The target is a nuclear transport factor 2 family protein from Pseudomonadota, and the sequence here may be just one domain of it.

Target sequence: MQIKPAPTTPPAVVPYGHPDFFDAYGAAWGFKETLINFYAPDGQYTDKASMVVVKGHEMLARFMKVYLQFSPKCTVTFINWIKSDKGFAAEWVWEGTNDGPLRLHGQESPKNGKPWSIPGISICTVNDQGKIQTHADYWDSDALLATWK

The starting design is a 67-residue minibinder: MKSPMYYKVVDIIRDVLFGGDDDDDDLSEEERKETYKEYLEEIKDADDDDLFEFMIYHDLPVALLNQ

The site spans a target strand (V53, V54, K55), a helical face (M59, R62, F63, K65, V66, Q69) and loops carrying M51, V52 and P101 to G106. At the outset, the binder's third helix lays F52, E53 and I56 against the target's hydrophobic residues, while binder D49 pairs with target R62 and K65. Binder Y57 and D59 reach the loops, and the fourth helix runs along the strand. Every structure and every change in binding described here comes from prediction, not measurement. Each variant is compared with the baseline, the best design up to that point.

Binding with Y57W, D59P and V62T is predicted to worsen sharply. Binder W57 still lies against target R103, G106 and Q107, but loses the tyrosine's backbone hydrogen bond to G106. Proline in the binder's loop cannot keep the aspartate's hydrogen bond to target H105, and T62 trades packing on target V52 for a hydrogen bond to the V53 backbone. Any of these could contribute.

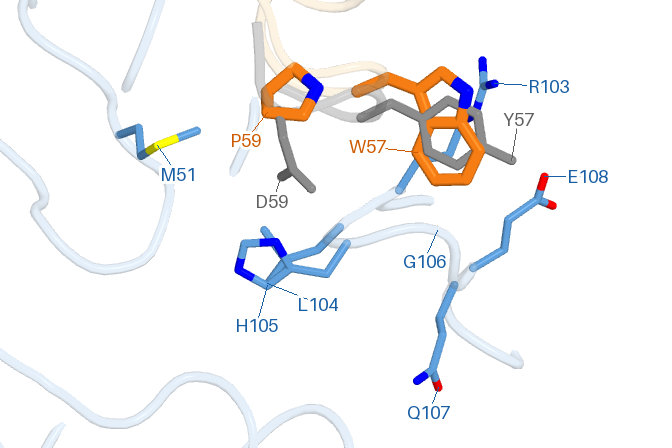
Y57W and D59P near target M51 and R103 to E108, with old side chains gray, new ones orange and target residues blue. In every panel, a dashed line is a polar contact in that particular model; the description keeps to bonds found in a majority of the models.

Carrying Y57I alone, the binder is expected to attach less firmly. Isoleucine keeps the contact with target R103 but gives up G106 and Q107. A short, β-branched side chain probably reaches too little of this loop.

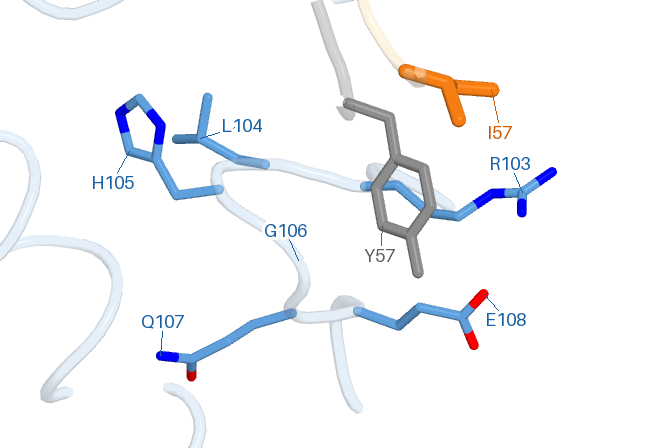
Y57I beside target R103 to E108.

After Y57R, the model shows a gain in affinity over the baseline. Binder R57 packs against target R103 despite their like charges, hydrogen-bonds to it through its own backbone, and forms a salt bridge with target E108. Both this variant and Y57I lose the links from binder E42 to target R103 and from binder D59 to target H105, so arginine's longer reach is the likelier difference. Y57R enters the baseline.

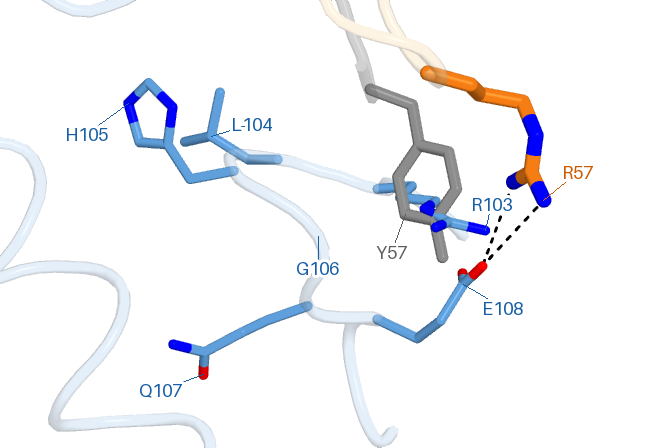
Y57R beside target R103 to E108.

Binding with D48A, R57V and L65Y is computed to be far worse, and no reliable complex emerges. The edits remove the salt bridges from binder D48 to target R62 and from binder R57 to target E108, and put a bulky ring where L65 met target M59. Their effects cannot be separated.

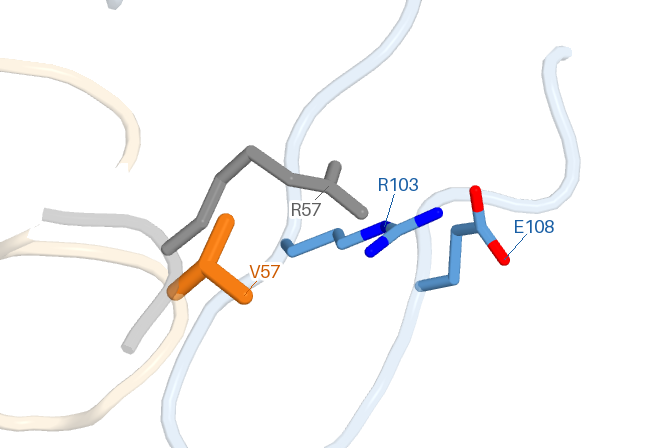
R57V with target R103 and E108.

Carrying D23R, the binder should attach about as firmly as before, by prediction. Neither side chain at this binder loop position makes a lasting contact with the target, which may be why reversing the charge matters so little. The edit is not kept.

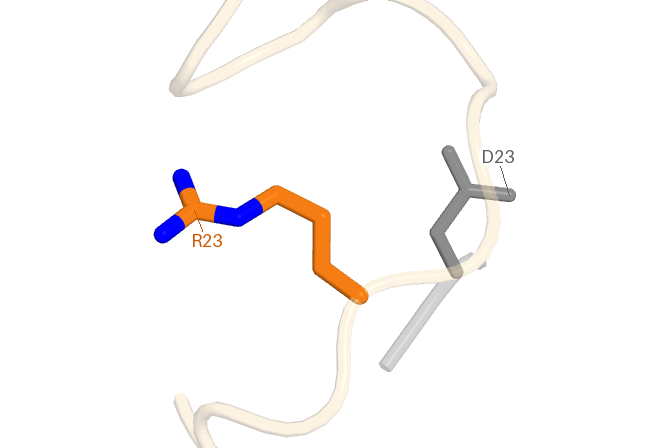
D23R, with no target residue near enough to draw.

After D25E, I56V and N66Q, the binder shows a predicted gain in affinity. Binder Q66 keeps the hydrogen bond to the target's K55 backbone, lets go of V53 and V54, and reaches M59. Binder V56 only grazes target V52, where isoleucine packed against it, and E25 stays clear of the interface. Binder R57 also loses its hydrogen bond to target R103, along with the close approach of their charges. No single edit can be credited, and all three join the baseline.

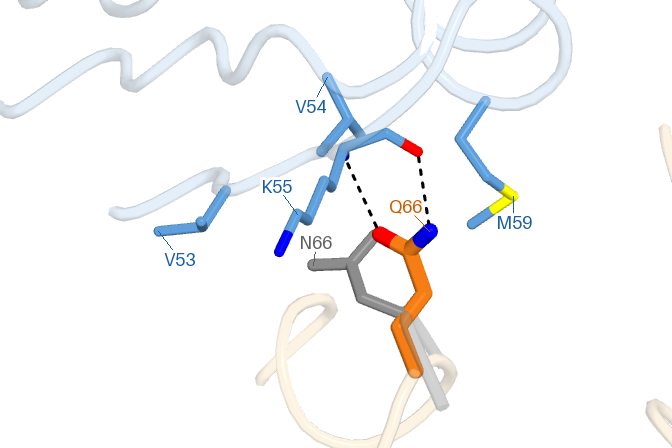
N66Q with target V53, V54, K55 and M59.

Binding with D49E, E53L and H58W is predicted to fall steeply, leaving no dependable pose. In the baseline, binder D49 pairs with target R62 and K65, E53 rests on target V66, and H58 brushes target R103. Glutamate preserves the charge at 49, so its extra length may matter, but the leucine or the large tryptophan could equally be responsible.

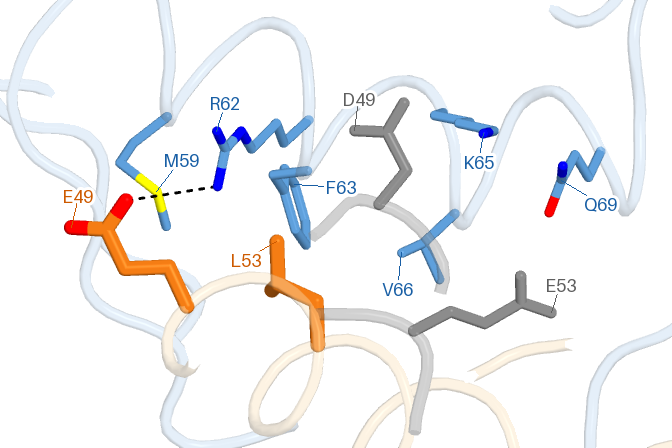
E53L and D49E facing target R62, K65, V66 and Q69.

Carrying R57M, the binder is modelled to attach more firmly. Methionine gives up the salt bridge to target E108 but packs against both L102 and R103. It probably suits this spot by being long and flexible like arginine, without bringing a positive charge near target R103. Elsewhere, binder V56 settles onto target V52, D59 hydrogen-bonds to the target's H105 backbone, and V62 makes a backbone hydrogen bond with target M51. The baseline now carries M57.

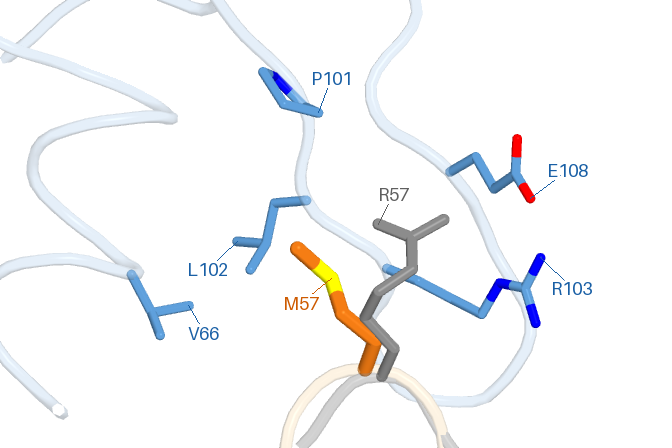
R57M with target V66, P101, L102, R103 and E108.

After F52L, A63E and Q66N, the model shows a large loss in affinity. Binder L52 still touches target M59, R62 and F63, but misses V54 and V66, which the phenyl ring also covered. Binder E63 packs on target V53 as alanine did, while N66 hydrogen-bonds to the target backbone at V53 instead of K55. An underfilled hydrophobic patch is a plausible cause, though not an isolated one.

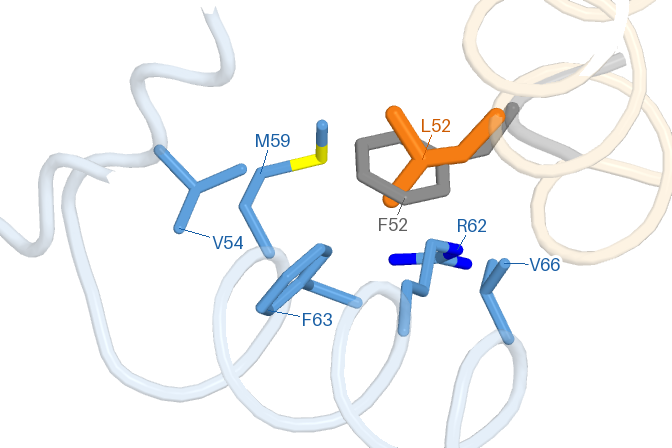
F52L against target V54, M59, R62, F63 and V66.

Binding with D49A, V56A and A63I is expected to worsen greatly, and the binder finds no convincing placement. The edits strip away the carboxylate that paired with target R62 and K65, shrink the side chain on target V52, and add bulk against target V53. Each could do harm.

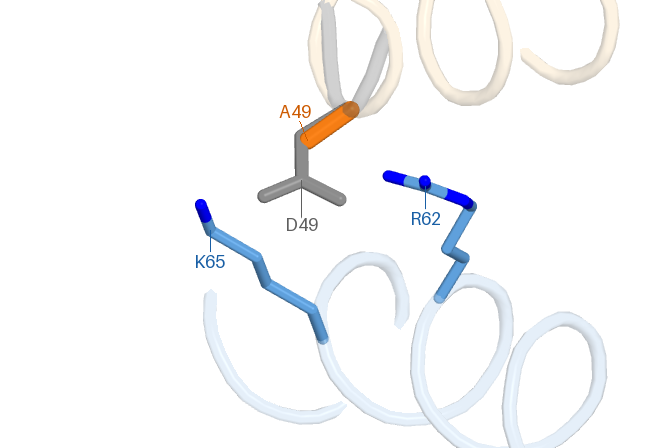
D49A with target R62 and K65, the variant superposed on the baseline's pose.

Carrying V62A, the binder is predicted to attach far less firmly, with no trustworthy pose. Binder V62 packs against target M51 and V52 beside its backbone hydrogen bond to M51. Alanine could still make that bond in principle, so the valine's two methyl groups seem to be what seats this part of the binder.

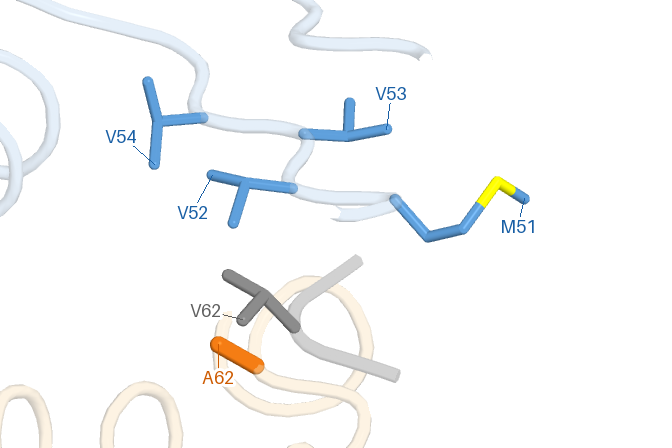
V62A beside target M51 to V54.

After M57Y, D59N and Q66L, computed affinity drops far below the baseline, and no clear docking remains. A rigid ring returns where methionine lay on target L102 and R103, the binder residue bonded to the target's H105 backbone loses its charge, and the amide bonded to the target's K55 backbone disappears. This variant cannot rank those changes.

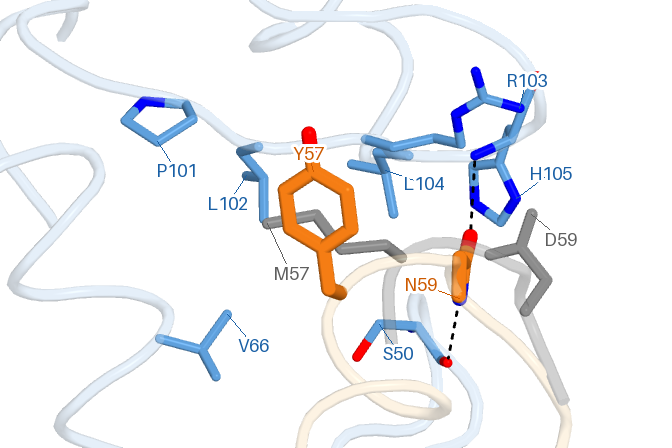
D59N and M57Y near target S50, V66 and P101 to H105.

Binding with E53Q is predicted to worsen. Binder Q53 packs on target V66 just as glutamate did, so the local contact does not explain it. Farther off, binder V62 loses both its packing and its hydrogen bond with target M51. The negative charge may help orient the binder on a site rich in basic residues.

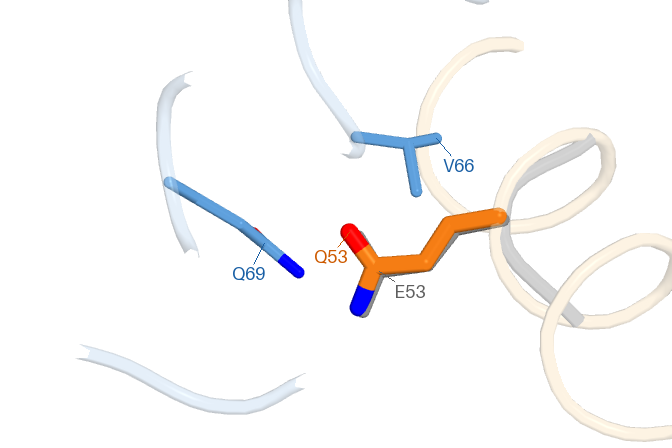
E53Q with target V66 and Q69.

Carrying V56E, the binder is expected to attach much less firmly, and the model cannot place it with confidence. Binder V56 sits on target V52, near F63 and V66. A carboxylate there would likely have to shed water with no charged partner to compensate.

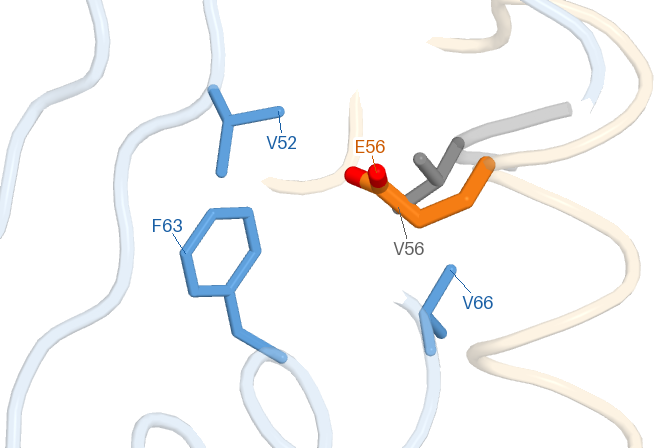
V56E among target V52, F63 and V66.

After L65R, the binder shows a large predicted loss in affinity and no settled pose. Binder L65 made a hydrophobic contact with target M59. Arginine probably serves that contact poorly, and it brings positive charge toward a surface already bearing target K55 and R62.

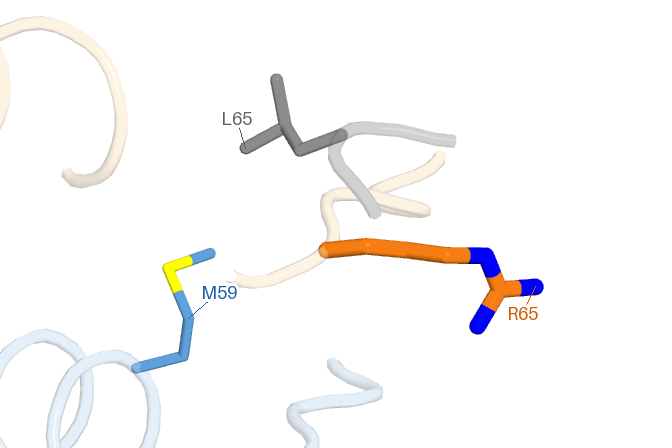
L65R with target M59, the variant overlaid on the baseline's pose.

Binding with D48E, F52P and M57I is computed to deteriorate badly, again without a reliable complex. Binder D48 only skimmed target R62, and isoleucine replaces the longer methionine on target L102 and R103. Proline is the natural suspect, since it removes the ring from the target's hydrophobic patch and tends to break helices, but it is not tested alone.

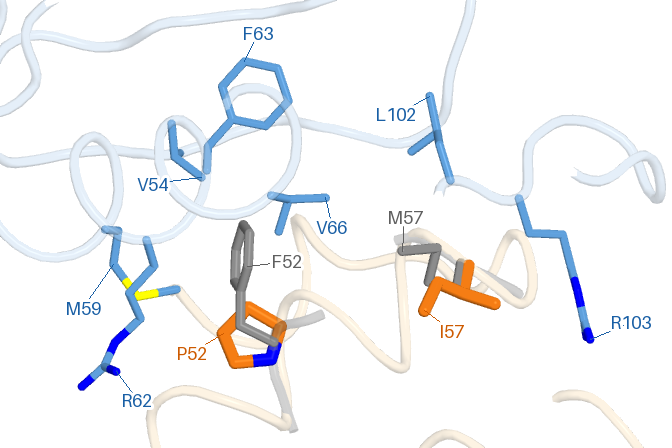
M57I and F52P with target V54, M59, R62, F63, V66, L102 and R103, the variant laid onto the baseline's pose.

Carrying V56M, L60I and L65S, the binder is modelled to attach far less firmly. Binder M56 reaches beyond target V52 to V66 and L104 and makes a backbone hydrogen bond with H105. However, the pose shifts: binder F52 leaves target M59, M57 leaves target L102, and D59 loses target H105. Binder S65 hardly meets target M59, and I60, like leucine, only grazes target M51. The new contacts appear to come at the expense of established ones.

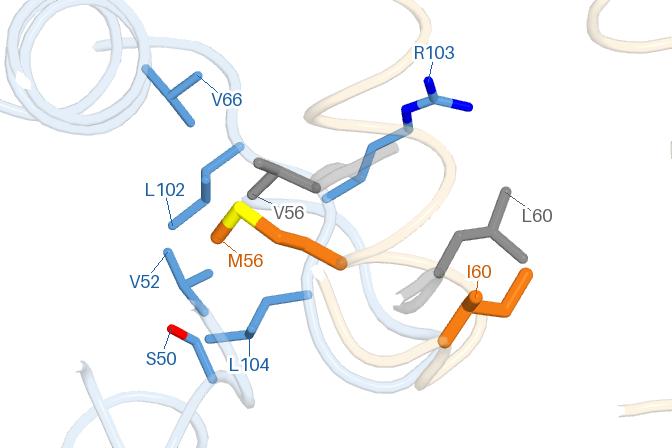
V56M and L60I near target S50, V52, V66 and L102 to L104.

After Q66L alone, predicted affinity falls far below the baseline. Leucine has no amide to hydrogen-bond to the target's K55 backbone, and it packs on V53 instead of K55 and M59. Binder V56 and V62 also lose their contacts with target V52 and M51, respectively, which suggests that the glutamine helps hold the fourth helix in register.

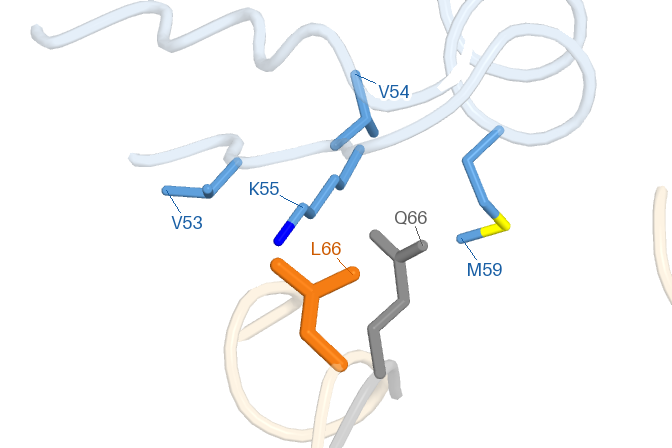
Q66L with target V53, V54, K55 and M59.

The best design overall is therefore the baseline carrying D25E, I56V, Y57M and N66Q. It has a confidently modelled interface and is predicted to bind far better than the starting design.

Final sequence: MKSPMYYKVVDIIRDVLFGGDDDDEDLSEEERKETYKEYLEEIKDADDDDLFEFMVMHDLPVALLQQ

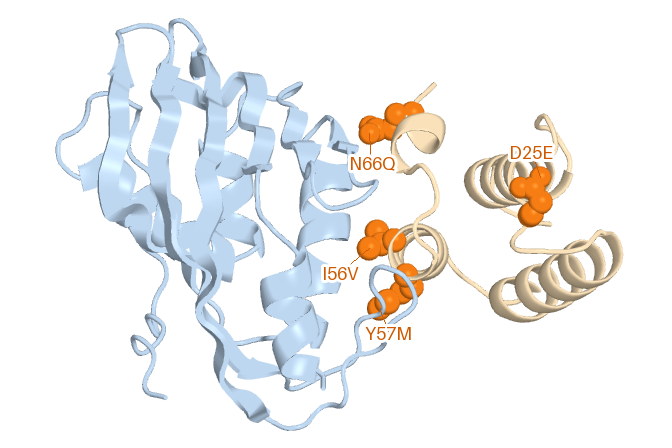
The whole final complex, with the target pale blue, the binder pale orange and side chains that differ from the start as orange spheres.

For this target, the predictions favor a hydrophobic center with polar anchors around it. Single edits give the clearest guidance. Binder position 57 does best with a long, unbranched side chain, preferably methionine, against target L102 and R103. The binder also wants valine at 62 on target M51 and V52, a modest nonpolar residue at 56 on target V52, and leucine at 65 on target M59. Position 66 favors an amide that reaches the target's K55 backbone, and 53 prefers glutamate to glutamine.

Binder F52 on the hydrophobic patch, D49 against target R62 and K65, and D59 at target H105 also look worth keeping, although they are only ever edited alongside other positions. The predictions argue against glutamate at binder position 56, arginine at 65, trimming 62 to alanine, a short branched side chain at 57, and leucine in place of the amide at 66.